Student: Which surface of the target does this nanobody cover?

Tutor: The target is a PemK/MazF family toxin from an unclassified Rickettsia, and the binder covers several strands with their neighboring loops and helices. All structures and outcomes here are computed, with no experimental check.

Student: These are the starting sequences, each numbered sequentially rather than by an antibody scheme.

Target: MQKTRPAVVLSPYKYNLKSGLALFAPITSQIKNYPFEVIIDFQQIKGAVLCDQIRSMDFKVRKANKILTLNKILINEIIYKLKLLL

Binder: QVQLQESGGGLVQAGGSLRLSCAASGNIDRPYVAGWYRQAPGKERELVASILSPDNTDYADSVKGRFTISRDNAKNTVYLQMNSLKPEDTAVYYCAANLIPDSGFYIIRGGTFDYWGQGTQVTVSS

Predicted starting complex, target first:
Amino acid sequence: MQKTRPAVVLSPYKYNLKSGLALFAPITSQIKNYPFEVIIDFQQIKGAVLCDQIRSMDFKVRKANKILTLNKILINEIIYKLKLLL
Amino acid sequence: QVQLQESGGGLVQAGGSLRLSCAASGNIDRPYVAGWYRQAPGKERELVASILSPDNTDYADSVKGRFTISRDNAKNTVYLQMNSLKPEDTAVYYCAANLIPDSGFYIIRGGTFDYWGQGTQVTVSS
Repeated sequence: MQKTRPAVVLSPYKYNLKSGLALFAPITSQIKNYPFEVIIDFQQIKGAVLCDQIRSMDFKVRKANKILTLNKILINEIIYKLKLLL
Repeated sequence: QVQLQESGGGLVQAGGSLRLSCAASGNIDRPYVAGWYRQAPGKERELVASILSPDNTDYADSVKGRFTISRDNAKNTVYLQMNSLKPEDTAVYYCAANLIPDSGFYIIRGGTFDYWGQGTQVTVSS
């Protein structure tokens, strides 16, 4: 409730605007080398994206402050690992 | 950086109406979700209404059918039309706003908006 957590928002702006929801994957600092982790190591944020834990967020009632723009190589890797489960 | 200023509060008899306005200023070059919160003495702040778009609004059960949230994008202003007011509606009303997220890295927190106004008092007499 009051806890902060880093995450990557994967859903595009047009979807978020229309739906009032944002789809995101949480980021953990506890890297376990689990197959559906994508390791990230940026100045502002380090850890593993949990690609198998995609969730929706109602941003009308939750605060989300942007840290960094998502690069295309990384989004492709996250999507690739997610697709292995679909 | 968005600044929000409420207006339109005041004293009104039960059964009456008021319209609150929330003017947004600053760097508003991006769409935002807006909402109205209220806080009565001794109570926690509660969401009253929120608006993402004309087709996407939400209301607290206690105000459904009596309050209407709307937005004038040309004026960067959000309105709360309050009809059939009751003494229980007495509170300080706050305007709040969040930017619409895009893809990217975020810090997510529960329960708060990024931007808040100073509040406007609404008092409903019996």

What does the first round, Tyr106Met + Arg109Trp in the binder's CDR3, do?

Tutor: Tyr106 lies against target Val9 and Ala64 through Lys66, and Arg109 sits beside the like-charged target Lys63. The modelled interaction gets stronger, making this the reference. The pose shifts: Met106 takes over the target pocket of Ile27, Ile40, Phe42, Ile45, Leu68 and Leu70 from binder Phe105, and Trp109 meets target Arg5 and Met57. Greasy packing and relief of repulsion may both contribute.

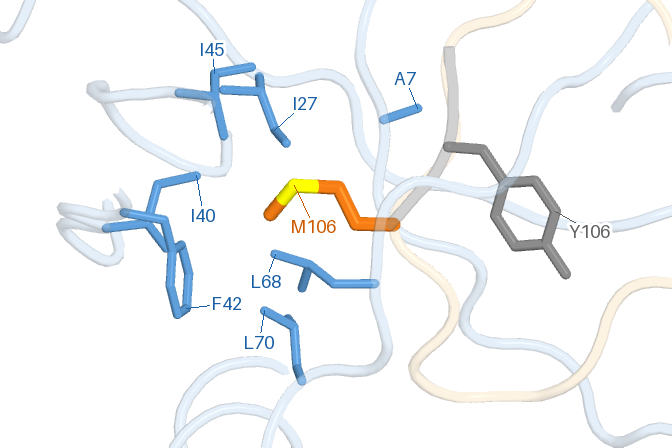
Tyr106Met near target Ile27, Phe42 and Leu68, with the old side chain gray, the new orange and target residues blue. Here and below, any dashes link polar atoms that lie close in one sampled model; the description keeps to bonds found in a majority of the models.

Student: What about Asp102Trp + Gly110Ala?

Tutor: Asp102 hydrogen-bonds to the backbone of target Tyr13, and Gly110 to that of Lys63. The variant falls far behind in the prediction and cannot be placed reliably. A lost hydrogen bond or crowding at the glycine could be responsible.

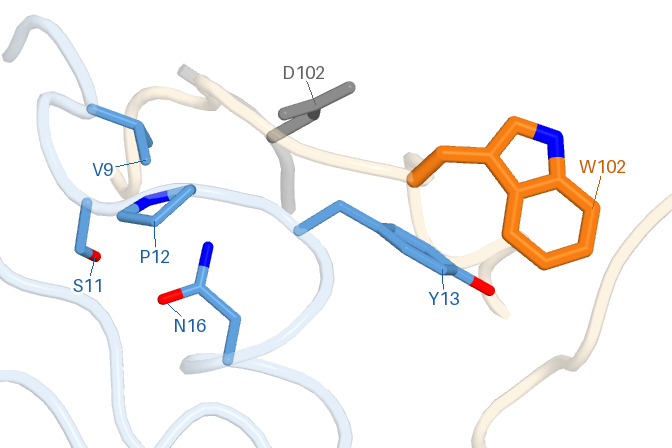
Asp102Trp laid onto the earlier design's pose, near target Ser11, Pro12 and Tyr13.

Student: And Arg30Leu, in CDR1?

Tutor: Arg30 only grazes target Tyr13. The mutation is expected to help and joins the reference. Leucine makes equally faint contact, so the contacts don't explain the gain.

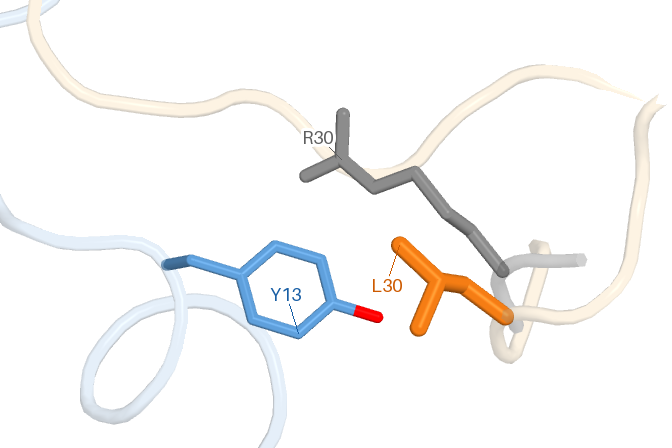
Arg30Leu beside target Tyr13.

Student: How does Pro101Tyr + Ser103Met + Phe105Met fare?

Tutor: Pro101 rests against target Val9, Ala22 and Phe59, Ser103 bonds to the backbone of Leu10 and Ser11, and Phe105 now touches Val9 and Lys66. The prediction is about level, so the reference stays. Tyr101 trades Ala22 and Phe59 for Ala64, Met103 reaches Pro12 and Ile75, and Met105 loses side-chain contact with Val9. Gains and losses may cancel.

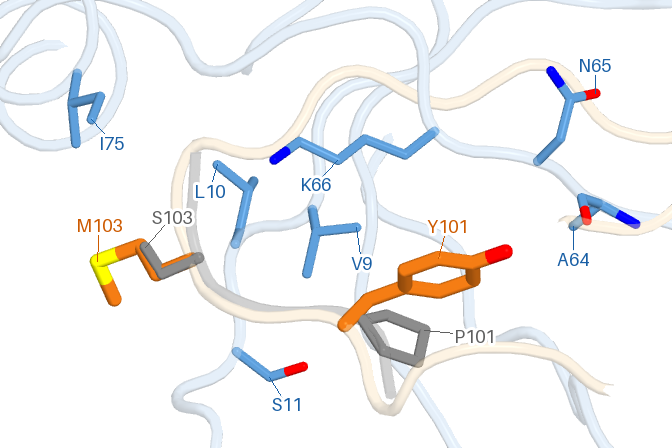
Pro101Tyr and Ser103Met near target Val9, Ser11, Ala64 and Ile75.

Student: What happens with Thr112Asn + Asp114Glu?

Tutor: Both original residues hydrogen-bond to target Asn65. Little changes in silico, and neither mutation is kept. The replacements merely brush target Lys63 and Asn65, suggesting those bonds are dispensable.

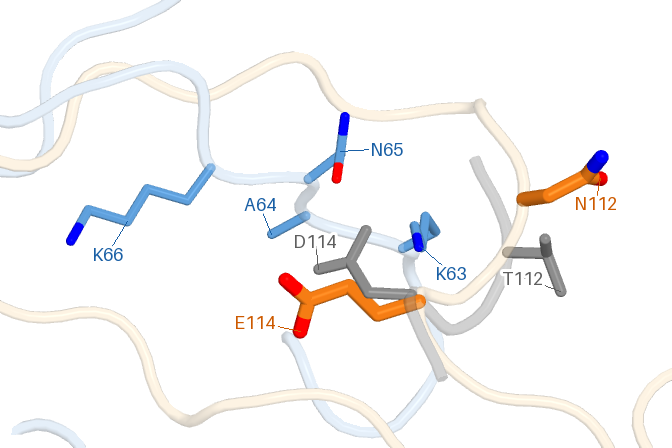
Thr112Asn and Asp114Glu near target Lys63 and Asn65.

Student: And Ile108Tyr + Thr112Gln?

Tutor: Ile108 touches target Thr4, Pro6 and Ile67, while Thr112 bonds to Asn65. The pair ties with the reference in the prediction and is set aside. Gln112 loses its bond, while Tyr108 keeps its backbone pairing with Asn65 and reaches Arg5 and Ile45. There seems to be room for a ring.

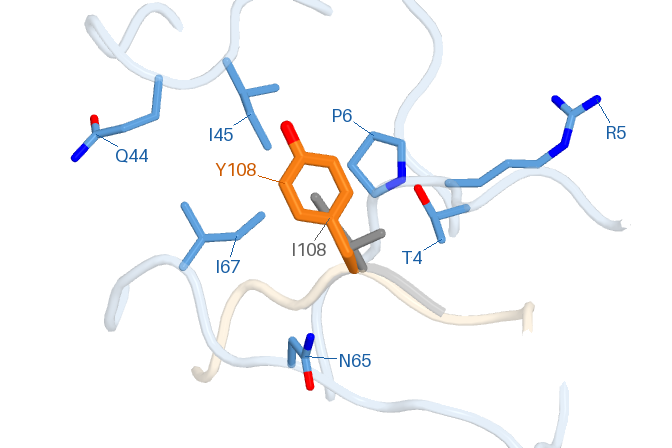
Ile108Tyr near target Arg5, Pro6, Ile45 and Ile67.

Student: What does Ile100Phe + Asp114Lys do?

Tutor: Ile100 nestles among target Tyr13, Asn16, Leu17 and Phe59, and Asp114 bonds to Asn65. The modelled interaction gets much weaker. Phe100 keeps the same neighbors, Lys114 loses the bond, and binder Trp109 leaves target Phe59 and Lys63. The ring may crowd its site, or the positive charge may repel nearby target lysines.

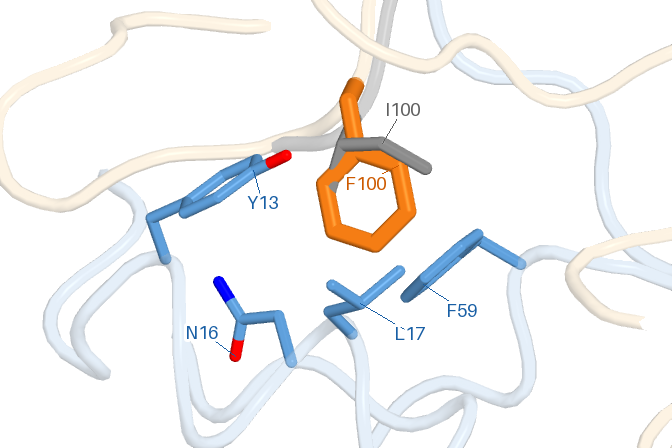
Ile100Phe among target Tyr13, Asn16, Leu17 and Phe59.

Student: How about Met106Leu + Phe113Trp?

Tutor: Met106 fills the greasy pocket, and Phe113 leans on target Lys63. The predicted result is essentially unchanged, so the reference stands. Trp113 still meets Lys63. Leu106 no longer reaches Ile27 or Leu70 but holds Phe42, Ile45, Ile67 and Leu68, which apparently suffices.

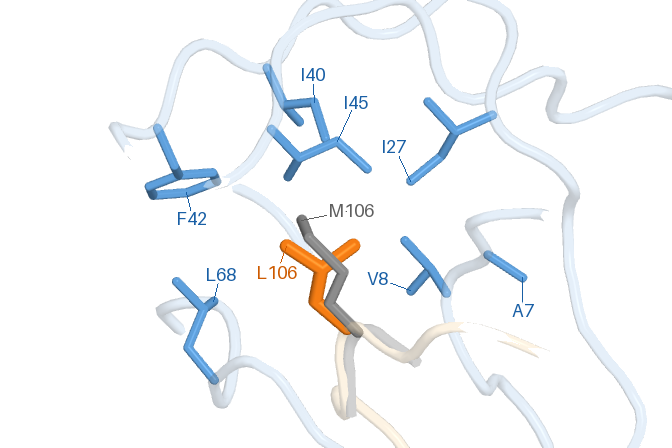
Met106Leu near target Ile27, Phe42, Ile45 and Leu68.

Student: And Phe105Trp + Ile108Leu?

Tutor: Phe105 contacts target Val9 and Lys66, and Ile108 contacts Thr4, Pro6 and Ile67. This is a draw in silico, and neither is retained. Trp105 keeps its partners and Leu108 gives up Thr4. Both preserve their backbone bonds, which may matter more than exact shape.

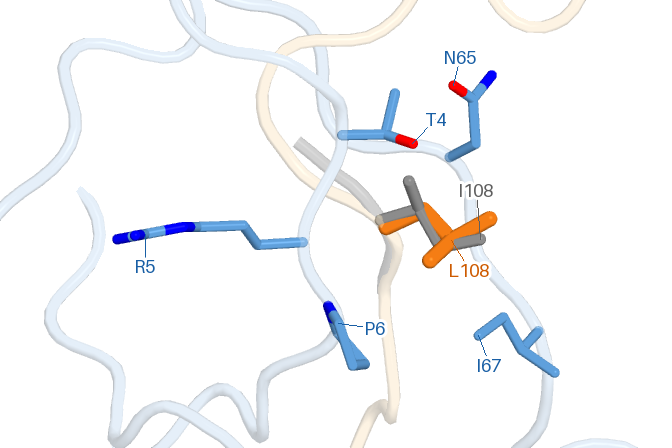
Ile108Leu near target Thr4, Pro6 and Ile67.

Student: What about Pro101Ile + Ile108Pro?

Tutor: Pro101 sits against target Val9, Ala22 and Phe59, and Ile108 pairs backbones with Asn65. The variant underperforms badly in silico, with no trustworthy binding arrangement. Proline lacks a backbone NH and could break the pairing at 108, though Ile101 may share the blame.

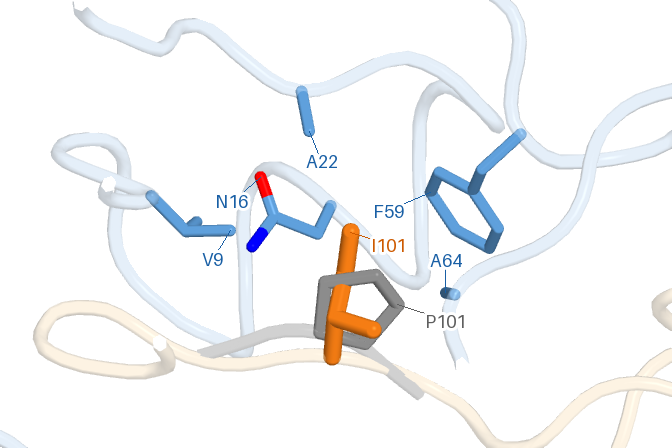
Pro101Ile near target Val9, Ala22 and Phe59.

Student: What comes of Val33Leu + Ser53Asp, in CDR1 and CDR2?

Tutor: Val33 touches target Phe59, while Ser53 has no consistent partner. The pair is predicted to stabilize the complex and enters the reference. Leu33 also reaches Lys60, and Asp53 skims Leu17. Longer reach may help, as may an acid near target Lys18.

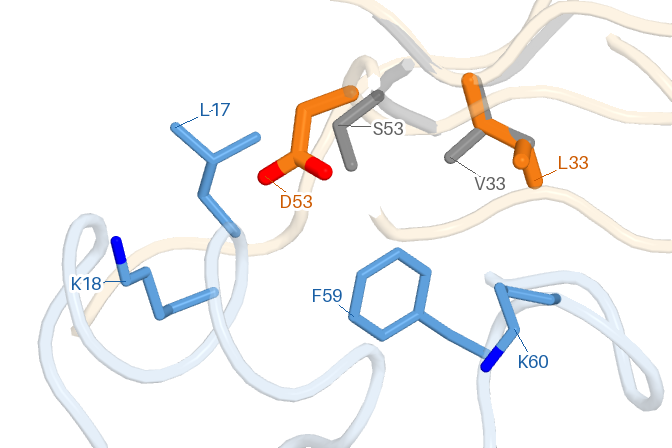
Val33Leu and Ser53Asp near target Leu17, Lys18, Phe59 and Lys60.

Student: And Pro101Met + Phe105Gln?

Tutor: Pro101 still meets target Val9, Ala22 and Phe59, and Phe105 meets Val9 and Lys66. These mutations are expected to hurt considerably. Met101 keeps proline's partners, while Gln105 loses side-chain contact with Val9. Met105 lost that too in a level round, so glutamine's polarity or a more flexible residue at 101 seems likelier to matter.

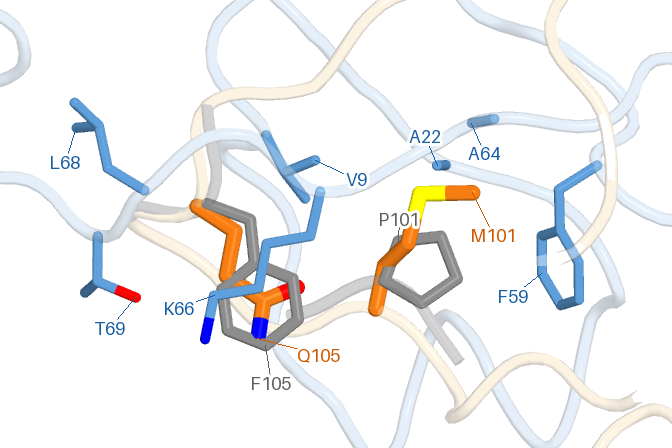
Pro101Met and Phe105Gln near target Val9, Phe59 and Lys66.

Student: How does Phe105Leu + Thr112Asn + Asp114Glu do?

Tutor: Phe105 lies against target Val9 and Lys66, and the other two bond to Asn65. The trio comes out ahead in the prediction and becomes the reference. Leu105 touches Lys66 and Thr69, Asn112 and Glu114 make only glancing contact, and binder Asp53 gains a salt bridge to target Lys18. The mutations at 112 and 114 were neutral earlier, pointing to leucine, although the reference has changed since.

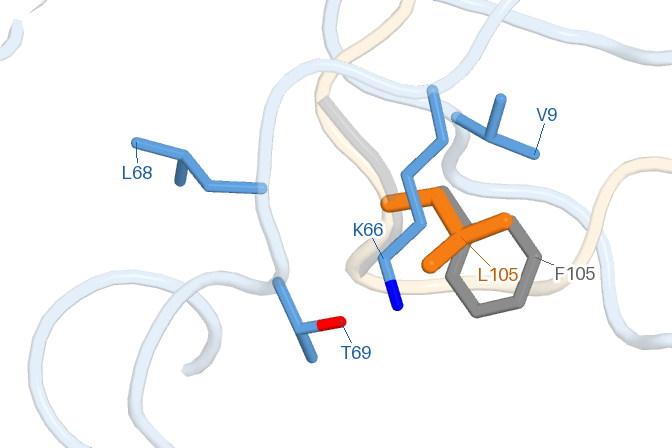
Phe105Leu near target Val9, Lys66 and Thr69.

Student: What about Leu52Tyr + Ile107Val + Trp109Val?

Tutor: Leu52 touches target Leu17, Phe59 and Lys60. Ile107 lies along Ala7, Val9, Ala64 and Asn65, and Trp109 spans Phe24, Met57, Phe59, Arg62 and Ala64. The modelled interaction gets weaker. Tyr52 adds hydrogen bonds to the target backbone and Val107 keeps its partners, but Val109 loses Phe59 and Ala64, and the Lys18 salt bridge disappears. Either loss could explain it.

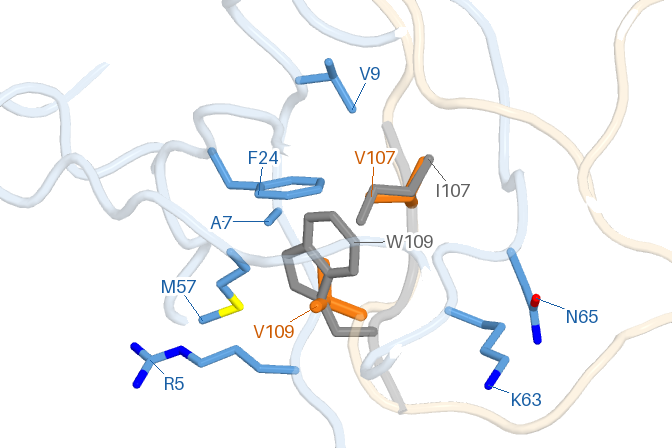
Ile107Val and Trp109Val near target Ala7, Val9, Phe24 and Met57.

Student: And Leu52Ile + Ile108Leu?

Tutor: Leu52 sits against target Leu17, Phe59 and Lys60, and Ile108 against Thr4 and Ile67. The pair is predicted to destabilize the complex sharply. Ile52 keeps its neighbors and Leu108 swaps Thr4 for Pro6, but the Lys18 salt bridge and binder Pro31's bond to target Tyr13 vanish. Leu108 was tolerated earlier, so Ile52's branching near the backbone is the likelier cause.

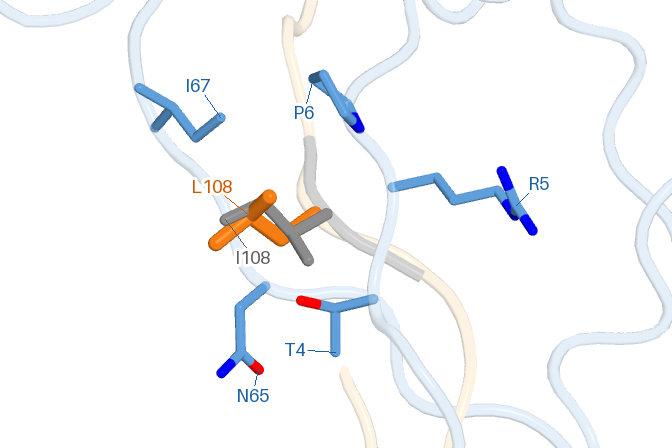
Ile108Leu near target Thr4, Pro6, Asn65 and Ile67.

Student: What does Asn98Leu + Ser103Tyr do?

Tutor: Asn98 touches target Lys63 and hydrogen-bonds to the backbone of Ala64, while Ser103 pairs with Ser11. The variant trails far behind in the prediction. Tyr103 reaches Leu10, Ile75 and Ile79, but Leu98 cannot make the Ala64 bond. That loss may be the cause, though tyrosine's bulk could contribute.

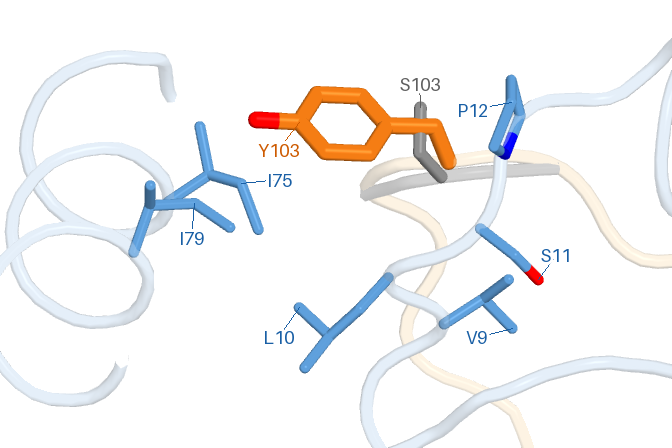
Ser103Tyr near target Leu10, Ile75 and Ile79.

Student: And Asn98Gln alone?

Tutor: It replaces the same partner of target Lys63 and Ala64, and the modelled interaction gets far weaker. Gln98 still touches Lys63 but loses the Ala64 bond, as leucine did. An amide apparently needs asparagine's shorter reach here.

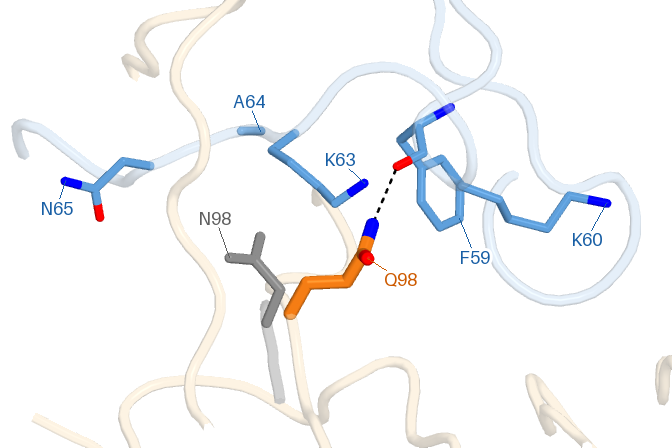
Asn98Gln near target Lys63 and Ala64.

Student: Which design is best overall?

Tutor: The round thirteen reference, carrying Arg30Leu + Val33Leu + Ser53Asp + Phe105Leu + Tyr106Met + Arg109Trp + Thr112Asn + Asp114Glu. It far outperforms the start in silico, with a confidently modelled interface.

Its sequence: QVQLQESGGGLVQAGGSLRLSCAASGNIDLPYLAGWYRQAPGKERELVASILDPDNTDYADSVKGRFTISRDNAKNTVYLQMNSLKPEDTAVYYCAANLIPDSGLMIIWGGNFEYWGQGTQVTVSS

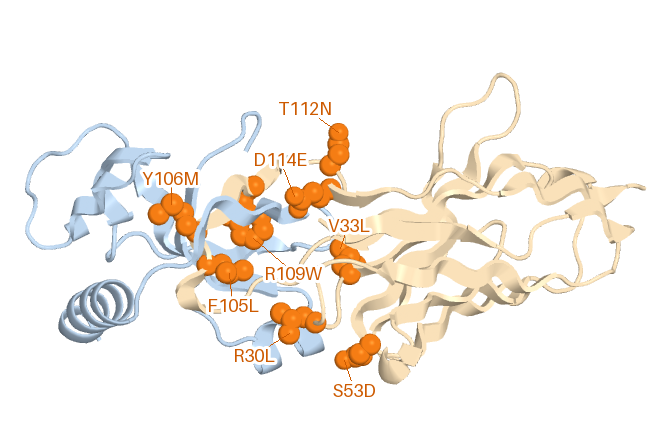
The whole final complex, with the target pale blue, the binder pale orange and side chains that differ from the start as orange spheres.

Student: So what does this target want from a binder?

Tutor: The predictions favor a CDR3 that pairs its backbone with the target's Ala7 to Ser11 and Lys63 to Leu70 stretches. On the binder, they favor methionine or leucine at 106 for the greasy pocket, tryptophan at 109 against target Phe24 and Met57, and a nonpolar residue such as leucine at 105. Asn98 has the clearest individual support, probably through its bond to target Ala64. Leucines at 33 and 52 suit the patch around target Phe59 and Lys60, with Asp53 facing Lys18. Binder positions 108, 112 and 113 look more forgiving.

The predictions argue against glutamine or leucine at 98. Less certainly, since these came in combinations, they disfavor proline at 108, glutamine at 105, lysine at 114, isoleucine at 52, valine at 109, isoleucine or methionine at 101, and enlarging Ile100, Asp102 or Gly110.